Student: What is the target, and where does the binder sit?

Tutor: It is the bacterial protein ApaG. The binder, a nanobody, sits on a surface made mostly of beta strands, edged by loops and a little helix.

Student: These are the starting sequences, each numbered sequentially, without an antibody numbering scheme.

Target: MHTTDSQPSARPDTPPDIEVIAVPTFLAQHSDVTQNRFVFAYSITLHNRGHEAARLLERHWIITHADGQTEVVRGPGVVGEQPLLEPGASYTYSSGAVIPTPVGTMHGDYLFVRANGERFTVPIPSFTLSIPRVLH

Nanobody: QVKLEESGGGLVQAGGSLRLSCAASGRTSLLITMGWFRQTPGKERELVAAIFLLEDITHYADSVKGRFTISRDNAKSTVYLQMNSLKPEDTAVYYCAALESVFKPYYWGPGTQVTVSS

This is the structural model for those sequences.
């Protein structure tokens, strides 16, 4: 049985504390279509819009290939770092995903912690990994 | 399969310099990232520097920015860490690391000791 009390803190007019921007790029020169190897770079920018510092603890990725197969990545930090984002600060990193299909998607979340030990998750909006297409 | 081997560690006085090398062997053409981590006893490994090989984008820990430089030899699967203006707090075991994709675990070298005396 769930309580009937209203949820006061999740109002839509509150901007997210950490903004996540993802920019994917297909890397044709590192890919091999004959081996079903499709290499994508992605750049992630994390921007702390909040008034409190927060440290990134873990990343969680869900990668879906065009054939419906999924891969899940969970681990500490990003590119080996657990950056501390001061209020107003931005942190940008790049990495790569190698998938066996010419199209896929990525989404997930980051786990952060505040100085008082409070943990919270920040969703990563879904983005498409795709080779360039020929349009009709 | 990839194997990593570090070299160039040792004892140096504060303010001095060292250059670490990491040679990768095996299927190195599949690597997307190489880098350096360090660990002191009782602490977790921490990033020192990394290079995203596909676009030559570098990352540095704040504690080493301006003092350390990561680079690579394009003709070989070797990365270097030039460590200048060394401080006693840089004393650690330095590990080379390499990555094939975001969803695969890192390859690790056995580590090389760097000791900076005051």
């Amino acid at each position: 049985m769930h309580t009937t009390d209203s949820q006061p803190s999740a109002r839509p007019d509150t901007p997210p504390d950490i903004e996540v921007i993802a920019v994917p790029t297909f890397l044709a020169q590192h890919s091999d279509v004959t081996q079903n190897r499709f290499v994508f770079a992605y750049s992630i920018t994390l921007h702390n819009r909040g008034h409190e510092a927060a440290r990134l603890l873990e990343r969680h990725w869900i990668i879906t290939h065009a054939d419906g197969q999924t891969e899940v990545v969970r681990g500490p930090g990003v590119v080996g770092e657990q950056p501390l984002l001061e209020p107003g600060a931005s942190y940008t990193y790049s990495s790569g995903a190698v998938i066996p299909t010419p199209v896929g998607t990525m989404h997930g979340d980051y786990l952060f912690v505040r100085a008082n030990g409070e943990r919270f998750t920040v969703p990563i909006p879904s983005f498409t990994l795709s080779i360039p297409r020929v349009l009709h | 399969q990839v194997k990593l081997e570090e070299s160039g560690g040792g004892l140096v006085q504060a303010g001095g310099s060292l250059r670490l090398s990491c040679a990768a062997s095996g299927r190195t053409s599949l690597l997307i990232t190489m880098g350096w981590f360090r660990q002191t006893p009782g602490k977790e490994r921490e990033l020192v520097a990394a290079i995203f090989l596909l676009e030559d984008i570098t990352h540095y820990a704040d504690s080493v920015k301006g003092r350390f430089t990561i680079s690579r030899d394009n003709a070989k699967s070797t990365v270097y860490l030039q460590m200048n203006s060394l401080k006693p707090e840089d004393t650690a075991v330095y590990y080379c690391a390499a990555l094939e994709s975001v969803f695969k675990p890192y390859y690790w070298g056995p580590g090389t000791q760097v000791t900076v005396s005051s």

Tutor: All structures and outcomes here come from computation, not from measurement. Each step mutates the template, meaning the best nanobody so far, and is compared with it.

Student: Nanobody T33, in CDR1, has no steady target contact. How does T to D at position 33 affect predicted affinity?

Tutor: Predicted affinity decreases, and the model cannot place the binder reliably. A charge here may lack a partner to offset the water it loses.

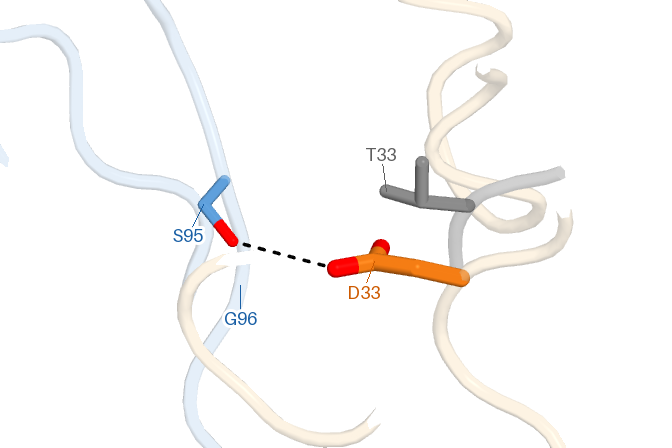
T to D at position 33 near target S95 and G96, with the old side chain gray, the new orange and target residues blue, as in all close-ups. Throughout, dashed lines are the polar contacts of just the one model drawn; the description keeps to bonds found in a majority of the models.

Student: Next come L to Q at position 54, V to Y at 102 and Y to T at 106. In CDR2, L54 rests on target L27 and H30. In CDR3, V102 packs against target Y42 and A97 and shares a backbone hydrogen bond with G96, while Y106 grazes target V79 and G80. Is modelled binding gained or reduced?

Tutor: Greatly reduced, in the prediction, with no dependable pose. Tyrosine might crowd the valine's niche, but no mutation can be singled out.

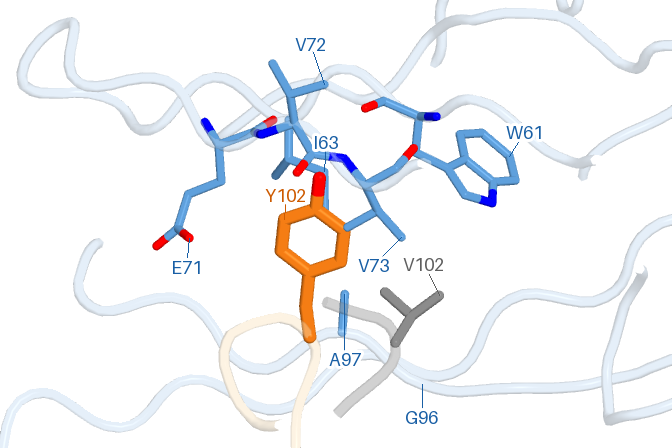
V to Y at position 102, overlaid on the template's pose, among target W61, I63, V73 and A97.

Student: F103, in CDR3, lies against target I63, E71 and V73. Is weaker binding predicted with F to G at position 103?

Tutor: No, better binding is predicted, and this becomes the template. Glycine only brushes target V73, so contacts don't explain the gain. Perhaps its flexibility lets the loop settle.

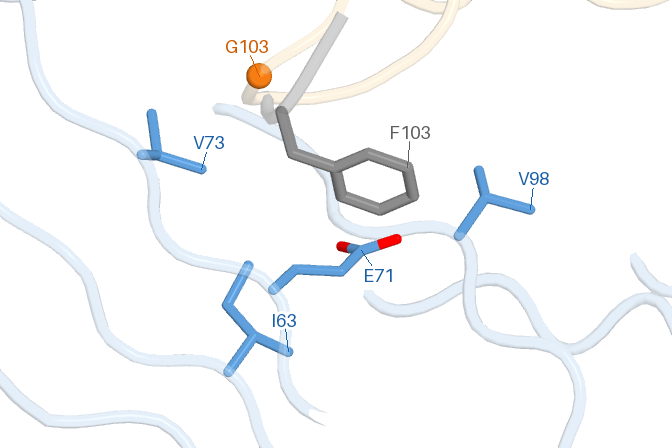
F to G at position 103 beside target I63, E71 and V73.

Student: I32, in CDR1, packs against target G96. Evaluate I to V at position 32.

Tutor: Modelled affinity decreases. Valine, one carbon smaller, only skims target G96 and V98, suggesting a looser fit.

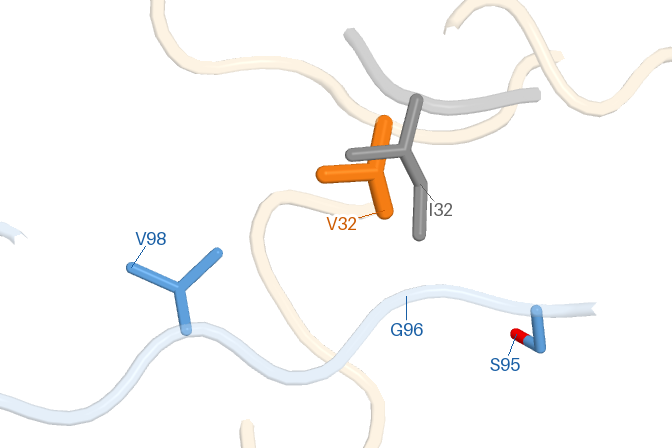
I to V at position 32 near target G96 and V98.

Student: S101, in CDR3, lies against target V98 and hydrogen-bonds to its backbone. Is computed binding gained or reduced with S to M at position 101?

Tutor: Predicted binding is sharply reduced, and the pose becomes uncertain. Methionine lacks serine's hydroxyl and probably needs more room.

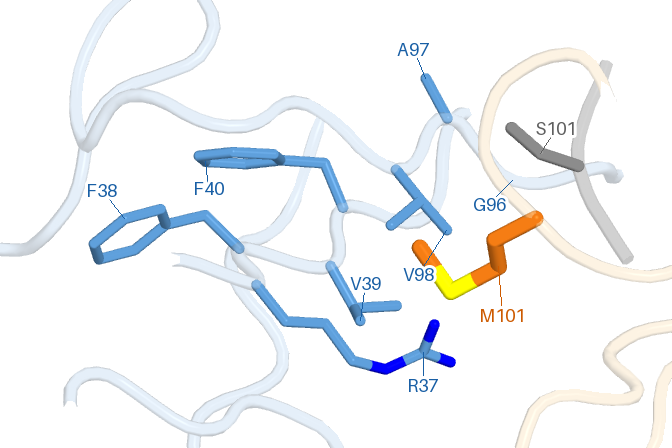
S to M at position 101, overlaid on the template's pose, near target V39, A97 and V98.

Student: Nanobody E55, in CDR2, just reaches target A41. Is the variant with E to S at position 55 expected to bind less well?

Tutor: Yes, much weaker binding is predicted, and no reliable pose emerges. So faint a contact hardly explains that.

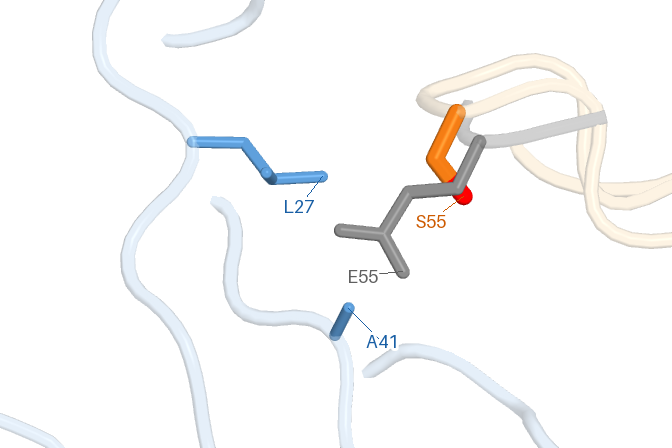
E to S at position 55 near target L27 and A41.

Student: Evaluate L to Y at position 30, L to I at 54 and V to L at 102. L30, in CDR1, leans on target R37. L54 meets target L27 and H30, and V102 meets target Y42, G96 and A97.

Tutor: Computed affinity falls steeply, leaving the placement uncertain. All three can still make hydrophobic contacts, so shape may matter, though their effects can't be separated.

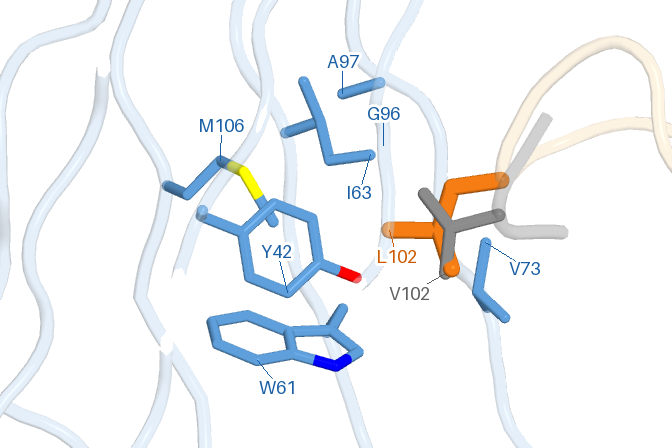
V to L at position 102 among target Y42, W61, I63 and A97.

Student: Back to nanobody E55 and its light touch on target A41. Is predicted binding gained or reduced with E to R at position 55?

Tutor: Gained, according to the model, and arginine joins the template. It lightly touches target T25, L27 and A41, with no salt bridge. Serine also removed the negative charge, so length may be what helps.

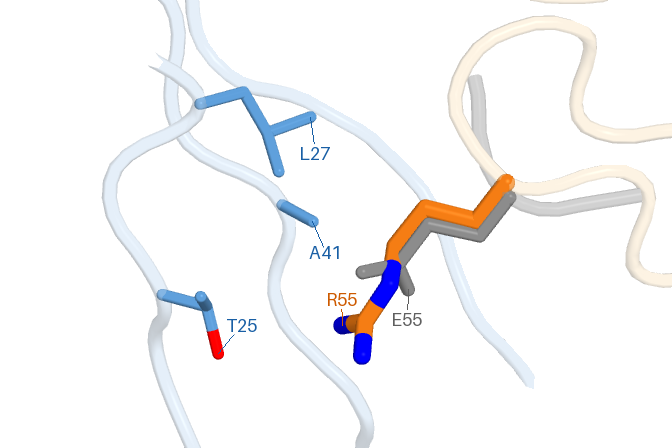
E to R at position 55 beside target T25, L27 and A41.

Student: Now L to I at position 30, F to L at 52 and H to F at 59. Here L30 packs on target R37 and hydrogen-bonds to it through the backbone. In CDR2, F52 covers target A41 and S94 to G96, and H59 meets target V79 and E81. Is weaker binding expected?

Tutor: Yes, far weaker binding is predicted, with no trustworthy pose. Losing the flat ring at 52 could contribute, but any of the three may be responsible.

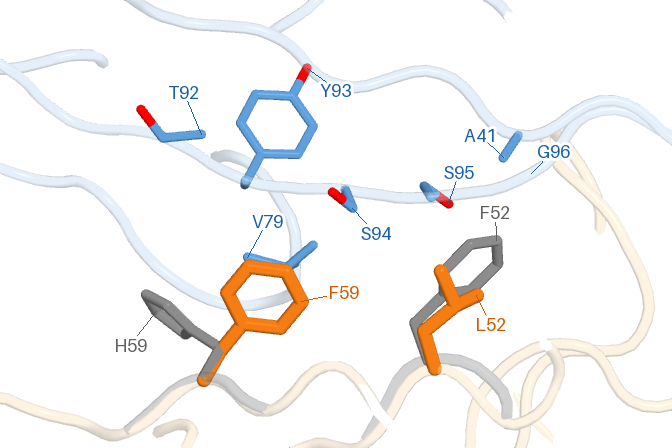
H to F at position 59 and F to L at 52, overlaid on the template's pose, near target A41, V79 and Y93 to G96.

Student: T33 still has no steady target contact. Evaluate T to D at position 33 on the current template.

Tutor: Predicted affinity decreases greatly, again without a reliable pose. The mutations at 103 and 55 apparently do not make aspartate fit.

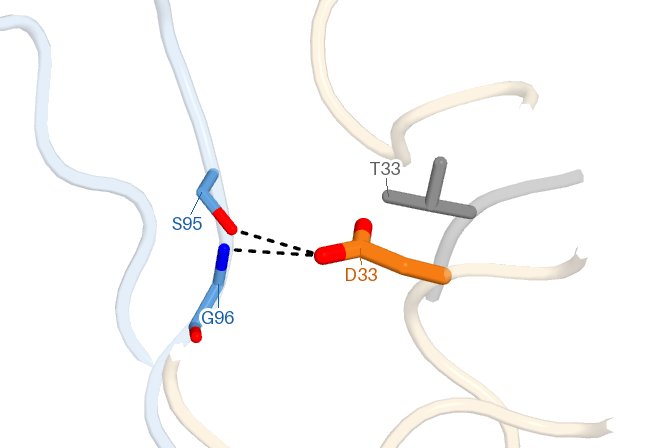
T to D at position 33 near target S95 and G96.

Student: Is modelled binding gained or reduced with S to E at position 101, where serine hydrogen-bonds to the backbone of target V98?

Tutor: Heavily reduced in the model, which finds no convincing placement. Both methionine and glutamate fare badly, suggesting that this spot needs a small hydrogen-bonding side chain.

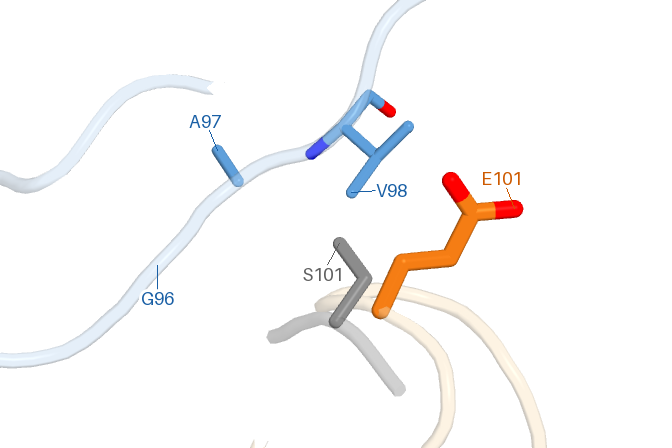
S to E at position 101 beside target G96, A97 and V98.

Student: Consider I to V at position 32, T to D at 33 and L to T at 99. I32 packs against target G96, while T33 and CDR3's L99 make no steady target contact. Is this variant predicted to bind less well?

Tutor: No, better binding is expected, and all three enter the template. V32 packs against target G96, D33 hydrogen-bonds to target S95, and T99 makes no steady contact. The first two each lost ground alone, so the neighbours may accommodate one another, or T99 may reshape their surroundings. Only the combination earns the credit.

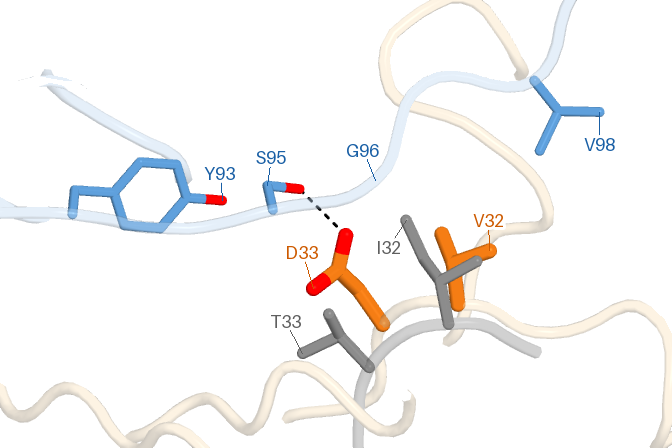
I to V at position 32 and T to D at 33 beside target S95 and G96.

Student: D33 now hydrogen-bonds to target S95. Evaluate D to K at position 33.

Tutor: Expected affinity drops sharply. Lysine merely grazes target V79 and S95. H59 gains packing on target V79, but V32 loses its packing on target G96, and F52 on target S94. The long, positive side chain seems to unsettle its neighbours.

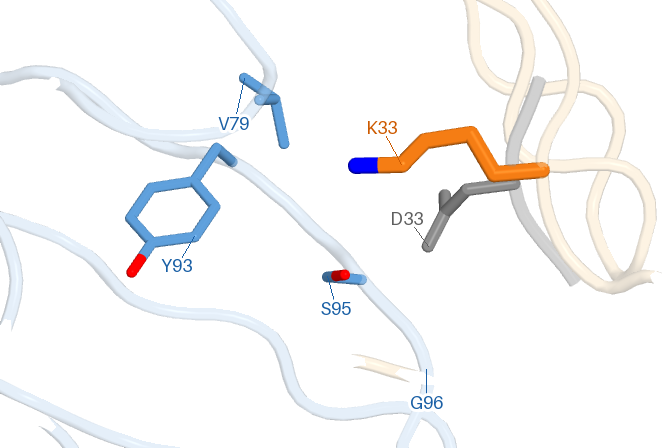
D to K at position 33 near target V79, S95 and G96.

Student: F52 spreads over target A41, S94, S95 and G96. Is computed binding gained or reduced with F to G at position 52?

Tutor: Reduced, as modelled. Glycine has no steady contact, and L54 slips off target H30. Nanobody S29 gains a backbone hydrogen bond to target R37, and D33 packs on target S95 and bonds to the G96 backbone. These apparently cannot replace the ring's broad cover.

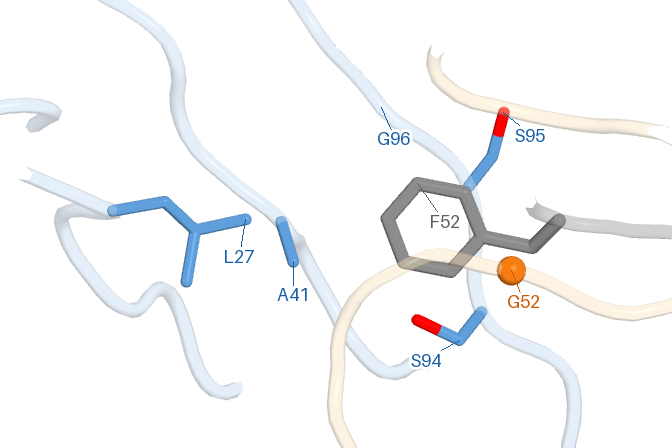
F to G at position 52 over target A41 and S94 to G96.

Student: E100, in CDR3, only brushes target V98. Is weaker binding expected with E to D at position 100?

Tutor: Yes, much weaker binding is predicted. Yet aspartate brushes V98 too, S29 gains a backbone hydrogen bond to target R37, and V102 gains packing on target W61. The contacts don't account for the loss.

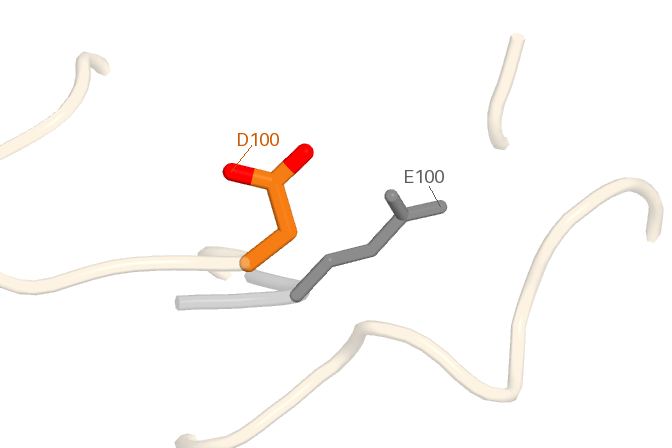
E to D at position 100, with no target residue close enough to draw.

Student: Evaluate D to N at position 33, where aspartate bonds to target S95.

Tutor: Predicted affinity decreases greatly. Asparagine keeps the hydrogen bond, but V32 loses its packing on target G96, as with lysine. In this template, the bond alone seems insufficient, and aspartate's charge or geometry may matter.

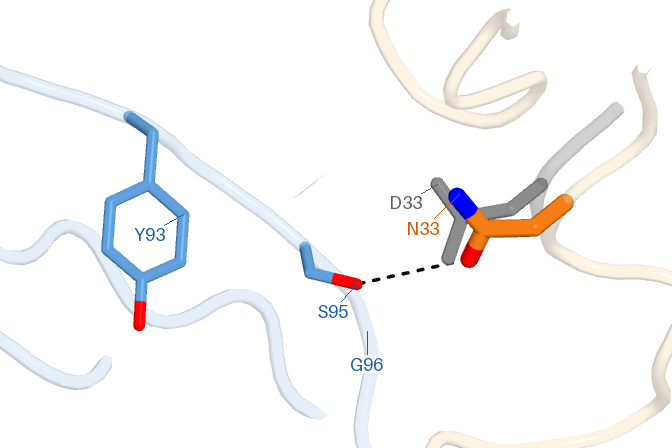
D to N at position 33 beside target Y93, S95 and G96.

Student: Which design is best overall?

Tutor: The one carrying V32, D33, R55, T99 and G103. It is predicted to bind far better than the start, with a confidently modelled interface.

Its sequence is: QVKLEESGGGLVQAGGSLRLSCAASGRTSLLVDMGWFRQTPGKERELVAAIFLLRDITHYADSVKGRFTISRDNAKSTVYLQMNSLKPEDTAVYYCAATESVGKPYYWGPGTQVTVSS

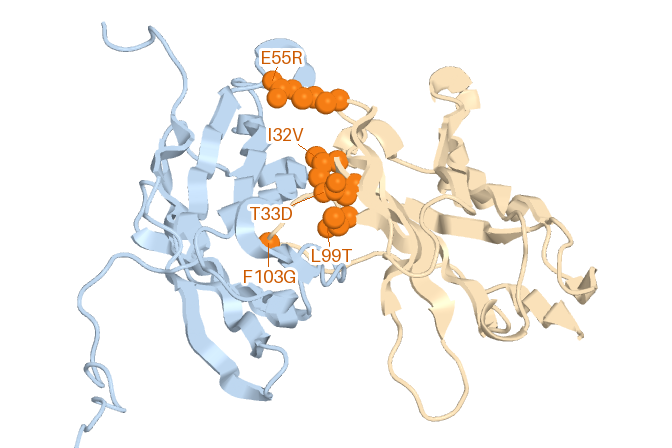
The final complex, with the target pale blue, the nanobody pale orange and side chains that differ from the start as orange spheres.

Student: What does this target want from a binder?

Tutor: The predictions favor close coverage of the target's stretch from Y93 to V98. That means an aromatic ring at nanobody position 52 over S94 to G96, and a small hydroxyl at 101 for the V98 backbone. Compact V102 packs on target Y42 and A97 and pairs with the G96 backbone, though it was never mutated alone.

Around that core, nanobody L30 meets target R37, L54 meets target L27 and H30, and framework L47 meets target G80 and E81. Nanobody I57 and H59 rest on target S94 and Y93, respectively. Nanobody D62 sits near target E81, a like-charge pairing left untested.

The predictions also favor glycine over phenylalanine at nanobody position 103, long arginine at 55, and aspartate at 33 when accompanied by V32 and T99. They disfavor long side chains at 101, losing the ring at 52, shortening 55 or 100, and lysine or asparagine at 33.